User: How does a small protein grip a surface that mixes exposed aromatic rings, prolines and backbone carbonyls with acidic side chains? The target is argininosuccinate lyase from Rhodobacterales, possibly just one domain, and the design is a 94-residue minibinder.

Target: MKIELSALAALLAIAASGPAIAQERWVYVHNQGDLAIYTVQISHIDTPWPGPDLLGPTTIIQPGSYAFVEPRNHQDYCRFDVVIGYENGQDVTLWDLNLCELADIYVSESGATQVSY

Starting design: QDLEINIKIIGEDDKAPKVFVRLSFKYGAQMLLIAEKDKETGNFKVKYNTKLYDAKTKKEISKEPDIEVILNLDELKEKIKEFIEKGKELAKQQ

Folding the sequences together gives this model.
Amino acid sequence: MKIELSALAALLAIAASGPAIAQERWVYVHNQGDLAIYTVQISHIDTPWPGPDLLGPTTIIQPGSYAFVEPRNHQDYCRFDVVIGYENGQDVTLWDLNLCELADIYVSESGATQVSY
Amino acid sequence: QDLEINIKIIGEDDKAPKVFVRLSFKYGAQMLLIAEKDKETGNFKVKYNTKLYDAKTKKEISKEPDIEVILNLDELKEKIKEFIEKGKELAKQQ
């Protein structure tokens, strides 16, 4: 029995499009303050460096808005520190967050923080 | 790499952008420059400083006072180049 080439190509196309899970999200960061968030850095709690900015060169989180971010080295590790940098140069640091289970971070420049799972 | 450079230019249409330049050192220092254009004069109010933080806890330890200057666009471009080059030089000394 011969397998038609067109039938094989269709199966490959379906498989390639099937589990395109591009929406794996570690955390939503919600800006509940009055200042824009310019940077979000996420690093493992054991790393002495706060990590790269995950928002990128043109993205900010305006007051009342949100963005979702994904730490780069999240494989086999769930405990992270998060540094939120504001437009005026202030920082807010959130220590020891479980980003494997956390869904949302709500933060303001005053340091007020709430999380949800 | 011992130095990360973040540059953000935020603004509306043709209006004066806000420029944010942050240099993050792996050893727990940041140099920050923020420039905002005054729409009335067309010059930029520029603030910059250096701060230290505990790289382990990610908490600020100290911050130099802001240096504030008024620059036109050409002067701002030169200040940013100077700021970045100084940061690169400091990163080599670390």

Model: It has to cover the nonpolar patches while giving any polar group it buries a partner. All structures and outcomes here are computed, not measured. Mutated positions are the binder's, the residues they touch are the target's, and each variant is compared with the best design so far.

User: What do E4Y, Q30R and L73K do? On the binder's strands, Glu4 lies against target Trp49 and Pro52, and Gln30 grazes Gln41 and Asp91. Helical Leu73 has no lasting contact.

Model: The variant is a better predicted binder, and all three carry forward. The pose shifts, Tyr4 rests on target Gly51 and Pro52, and Arg30 hydrogen-bonds to the Gly89 backbone. A ring plausibly suits that nonpolar loop better than a carboxylate, though its share of the gain is unknown.

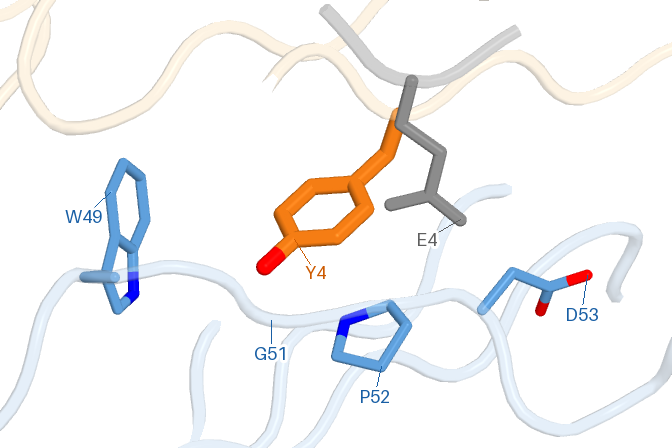
E4Y near target Trp49, Gly51 and Pro52, with the old side chain gray, the new orange and the target blue. These views use one predicted model apiece and draw its polar contacts as dashes; the description keeps to bonds found in a majority of the models.

User: And F20Y, R22F and I34F? Phe20 covers target Tyr38 and Thr39, Arg22 now pairs with Asp91, and Ile34 touches Asn88.

Model: This ranks far lower, with no reliable pose. The added aromatic bulk may crowd the facing strands.

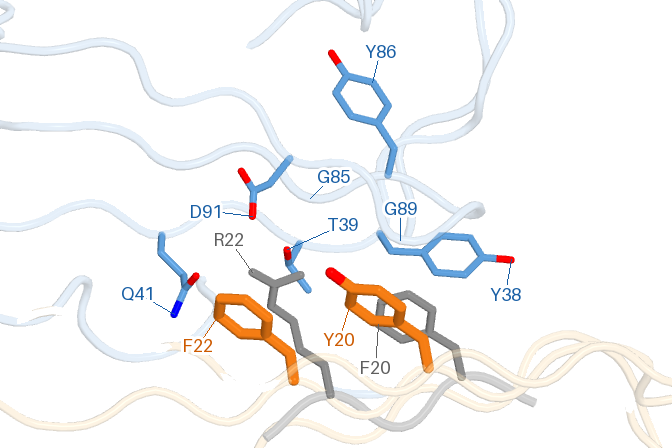
F20Y and R22F near target Tyr38, Thr39 and Asp91.

User: What about Y4R, Y27W and K58E? Tyr4 covers target Gly51 and Pro52. In the binder's loops, Tyr27 touches Pro48 and bonds backbone to backbone with Trp49, while Lys58 meets Trp49, Trp95 and Asp81.

Model: Binding is much less likely, by the model, and the placement is uncertain. Glu58 would turn a salt bridge with target Asp81 into repulsion.

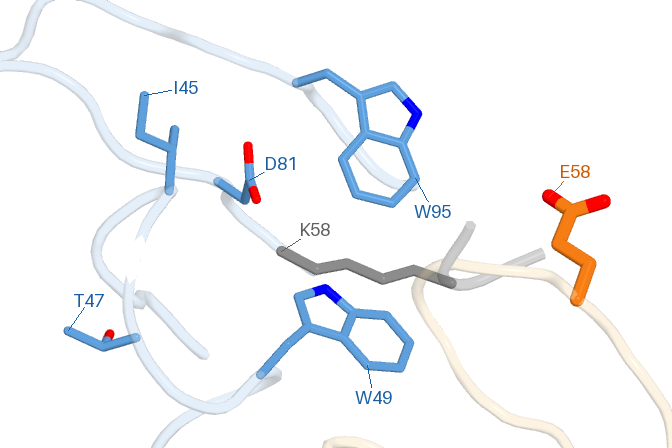
K58E overlaid on the earlier pose, near target Trp49, Asp81 and Trp95.

User: How do I7L, Y27D and L32I fare? Ile7 brushes target Pro57, Tyr27 sits by Pro48 and Trp49, and Leu32 covers Gly89.

Model: They give a poorer predicted binder, without a trustworthy pose. Losing the ring at 27 may matter, but the cause is unclear.

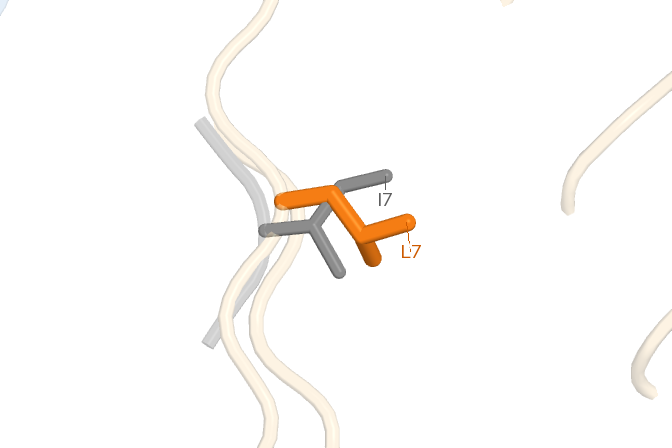
I7L, with no target residue near enough to draw.

User: Consider Y4S, F20W and R30E, at the contacts with target Pro52, Tyr38 and Gly89, respectively.

Model: These are expected to reduce affinity sharply, and no dependable pose emerges. Serine covers little surface, tryptophan may be too large, and glutamate cannot donate arginine's hydrogen bond.

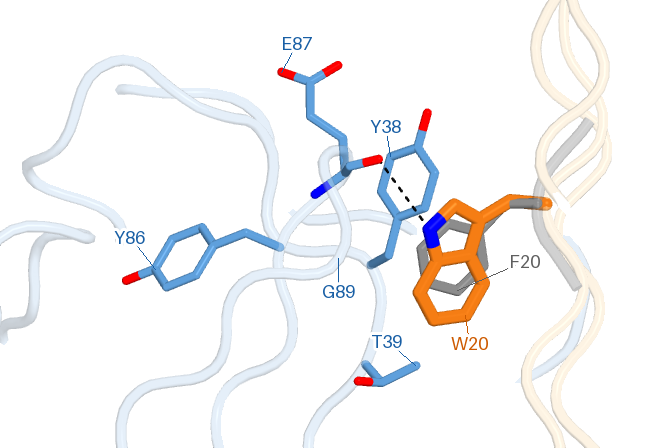
F20W near target Tyr38 and Thr39.

User: What of K26V, T57E and K58V? Lys26 touches target Pro48, Thr57 skims Trp95, and Lys58 pairs with Asp81.

Model: The variant ranks lower. In a shifted pose, Val26 meets target Trp49, Glu57 has no lasting partner, and Val58 touches Gln90. Losing the Asp81 salt bridge probably contributes.

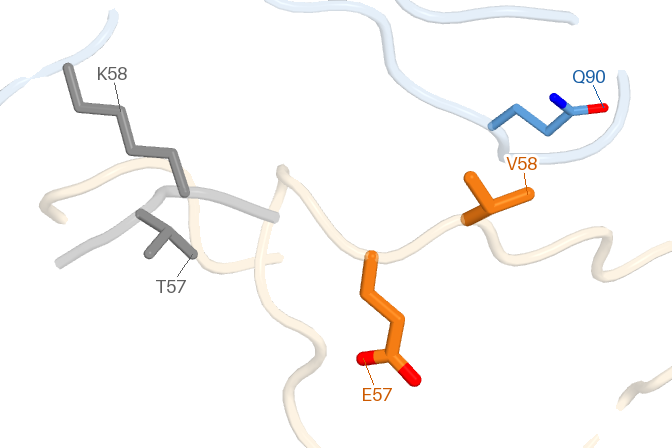
K58V and T57E near target Gln90, with the old binder overlaid on the new pose.

User: Then Y4W, K8Y and Y27N? Tyr4 and Tyr27 flank the target's Trp49 loop. Lys8 pairs with Asp53 and hydrogen-bonds to the backbone of Tyr38 and Gly56.

Model: This is a far poorer predicted binder, with no settled pose. Tyrosine probably cannot replace an ammonium group that satisfies both an acid and nearby carbonyls.

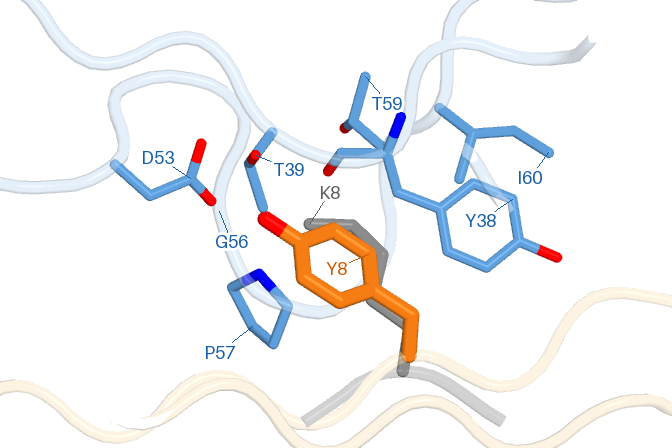
K8Y overlaid on the earlier pose, near target Tyr38, Asp53 and Gly56.

User: How about I7V, I10V and Y27T? Ile7 grazes target Pro57, Ile10 packs against Tyr38 and Ile60, and Tyr27 touches Pro48.

Model: The model makes binding far less likely and cannot place the binder reliably. All three side chains shrink, which may loosen the packing.

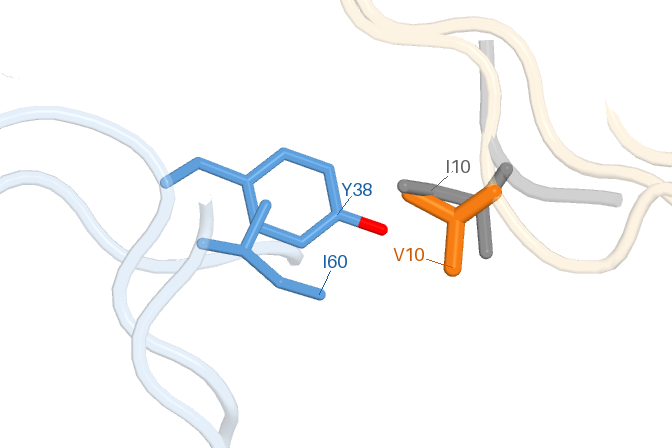
I10V overlaid on the earlier pose, near target Tyr38 and Ile60.

User: And Y4S, K18L and Y53F? Tyr4 covers target Pro52, Lys18 pairs with Glu87, and Tyr53 touches Trp49 and hydrogen-bonds to Asp91.

Model: It ranks lower, and its pose is doubtful. Removing a ring, a charge and a hydroxyl together leaves several possible causes.

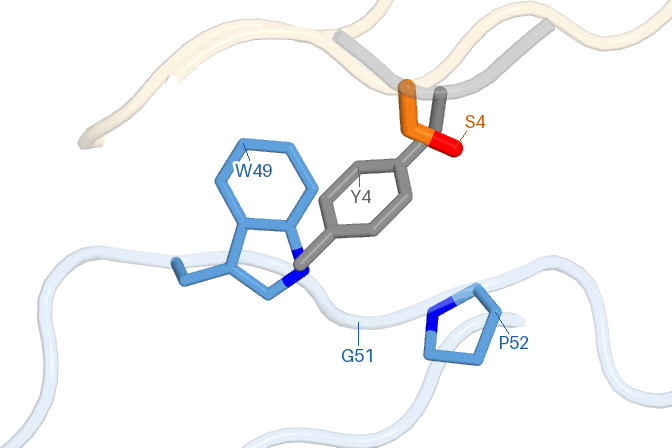
Y4S near target Trp49, Gly51 and Pro52.

User: What follows from R22M, S24N and Y48E? Arg22 pairs with target Asp91, Ser24 hydrogen-bonds to Gln41, and Tyr48 has no regular partner.

Model: They are expected to enhance affinity and join the best design so far. Met22 packs on target Thr39, Asn24 keeps the Gln41 bond, and Glu48 stays clear. Binder Lys58 gains hydrogen bonds to target Ser43 and the His44 backbone, while binder Tyr27 loses its hold. Flexible, nonpolar methionine may fit Thr39 well enough to offset the lost salt bridge.

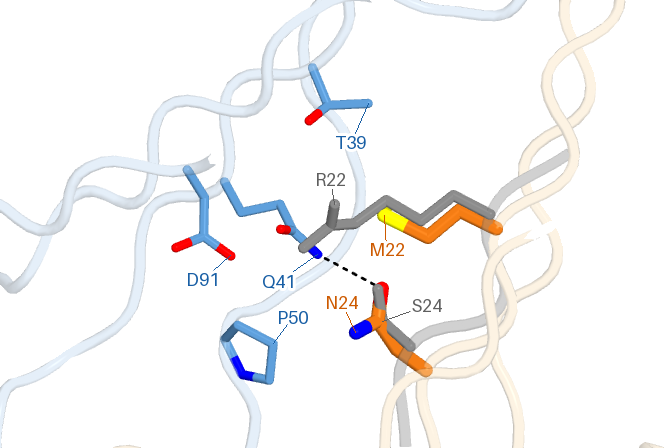
R22M and S24N near target Thr39, Gln41 and Asp91.

User: What about N6L, K26I and K58Q? Asn6 hydrogen-bonds to target Asp53, Lys26 lies on Trp49, and Lys58 engages Ser43, His44, Thr47 and Asp81.

Model: The result is a much poorer predicted binder. The pose moves, Leu6 merely packs on target Asp53, and Ile26 hardly reaches Trp49. Gln58 keeps only Trp95, suggesting that the polar network needs lysine's charge and reach.

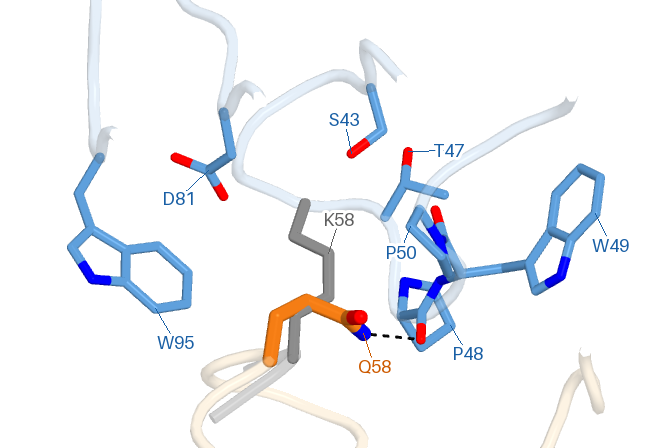
K58Q near target Ser43, Asp81 and Trp95.

User: And N6T, I34L and A55E? Asn6 bonds to target Asp53, Ile34 touches Asn88, and Ala55 skims Thr47, Pro48 and Trp49.

Model: This ranks higher, so all three are kept. Thr6 packs on target Asp53 without the hydrogen bond, Leu34 stays on Asn88, and Glu55 grazes Pro48. Binder Asn24 now also touches target Pro50, but these small differences do not clearly explain the gain.

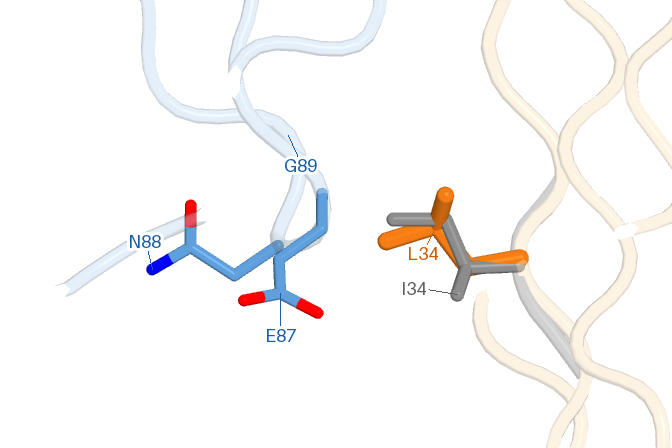
I34L near target Glu87, Asn88 and Gly89.

User: Suppose T6N and E55A restore the earlier residues, alongside P17K? Thr6 touches target Asp53, Glu55 brushes Pro48, and Pro17 has no stable contact.

Model: The variant is less likely to bind, by the model. Asn6 regains its hydrogen bond, Ala55 packs on target Pro48, and Lys17 finds no partner. Binder Ile10 loses target Tyr38 and Ile60, which may outweigh the restored bond.

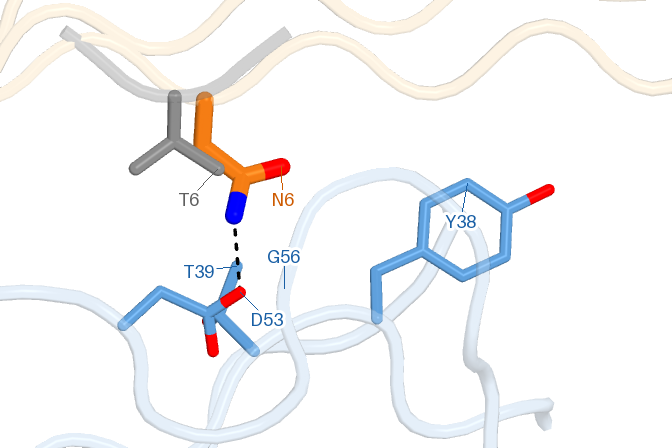
T6N near target Tyr38, Asp53 and Gly56.

User: How do T6Y, K18M and K58S do? Thr6 rests on target Asp53, while the lysines pair with Glu87 and Asp81.

Model: A large reduction in affinity is expected, with no credible pose. Neither methionine nor serine can form those salt bridges, a likely cost.

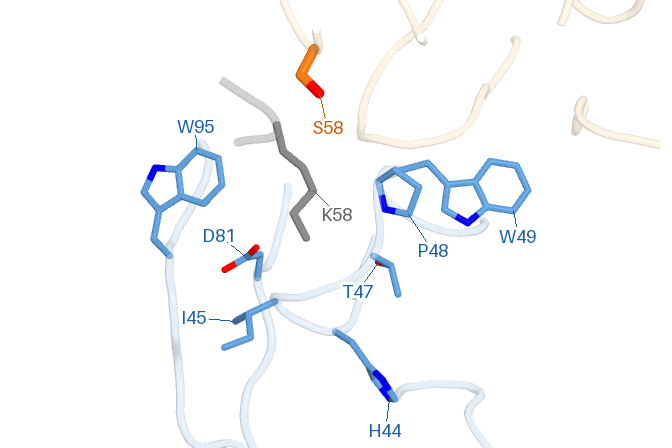
K58S overlaid on the earlier pose, near target His44, Thr47 and Asp81.

User: What of I10V, M22H and L32Y? Ile10 meets target Tyr38 and Ile60, Met22 covers Thr39, and Leu32 covers Gly89.

Model: This ranks much lower, with an unresolved pose. Valine may leave a gap, while rigid rings may fit badly between the facing strands.

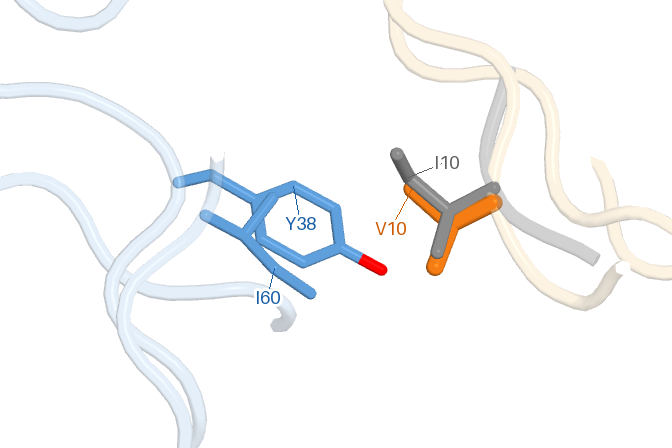
I10V near target Tyr38 and Ile60.

User: And Y4V, I7L and K18H? Tyr4 spans target Trp49, Gly51 and Pro52, Ile7 skims Pro57, and Lys18 pairs with Glu87.

Model: It is far less likely to bind, by the model. Val4 reaches only target Trp49, Leu7 loses touch, and His18 trades the salt bridge for a hydrogen bond to Tyr38. Binder Lys58 also loses hydrogen bonds, so the cost probably spreads across the interface.

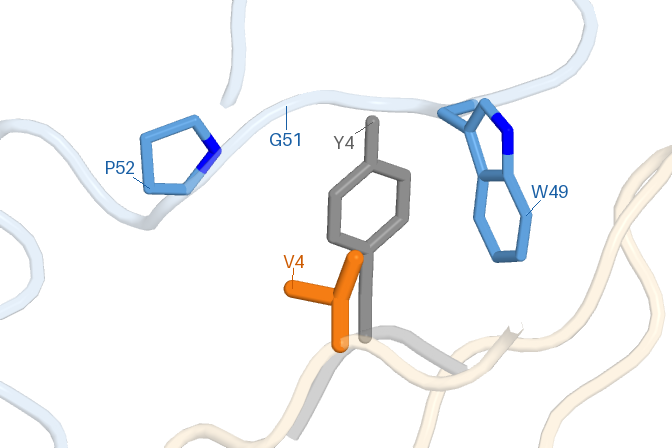
Y4V near target Trp49, Gly51 and Pro52, with the old binder overlaid on the new pose.

User: What about T6S, Y53L and E55Y? Thr6 touches target Asp53, Tyr53 hydrogen-bonds to Asp91, and Glu55 grazes Pro48.

Model: It ranks about level and is not kept. Tyr55 spreads over target Pro48, Trp49, Pro50 and Trp95, and Leu53 meets Trp95. However, Ser6 barely reaches target Asp53, the Asp91 bond goes, and binder Lys58 loses more hydrogen bonds than it gains. Extra packing seems to balance the polar losses.

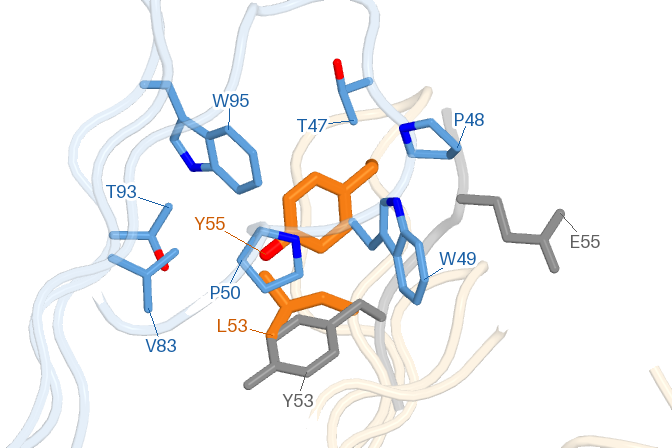
E55Y and Y53L near target Pro48, Trp49 and Trp95, with the old binder overlaid on the new pose.

User: Which design is best overall?

Model: The one carrying E4Y, N6T, R22M, S24N, Q30R, I34L, Y48E, A55E and L73K. It is a far better predicted binder than the start, with a confidently modelled interface.

Final design: QDLYITIKIIGEDDKAPKVFVMLNFKYGARMLLLAEKDKETGNFKVKENTKLYDEKTKKEISKEPDIEVILNKDELKEKIKEFIEKGKELAKQQ

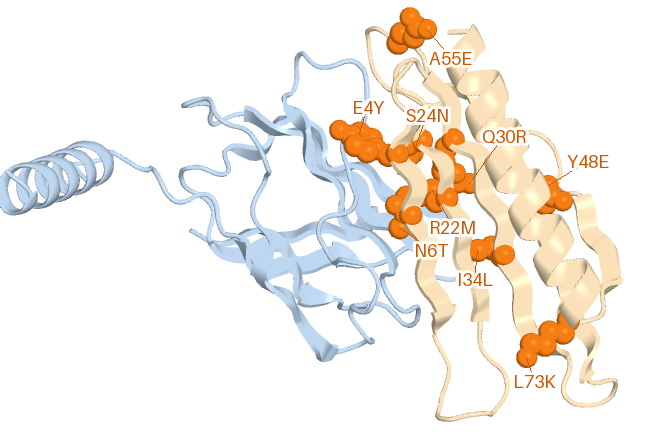
The final complex, with the target pale blue, the binder pale orange and side chains that differ from the start as orange spheres.

User: What does this target want from a binder?

Model: Mutations came in groups, so each preference is an inference. The predictions favor binder lysines at 8, 18 and 58, facing target Asp53, Glu87 and Asp81, with Lys8 and Lys58 also bonding to backbone. Binder Arg30, Lys51 and Tyr53 complement target Asp91, and Asn24 bonds to Gln41.

For packing, they favor binder Tyr4 over the target's Trp49 to Pro52 stretch, Ile10 and Phe20 around Tyr38, Met22 on Thr39, and leucines at 32 and 34 against Gly89 and Asn88.

They disfavor neutralizing or reversing the lysines at 8, 18 and 58, shrinking binder positions 4 or 10, enlarging Phe20, and putting rings at 22 or 32. Every variant replacing binder Tyr27 also ranks lower, although that residue makes no steady contact in the final design.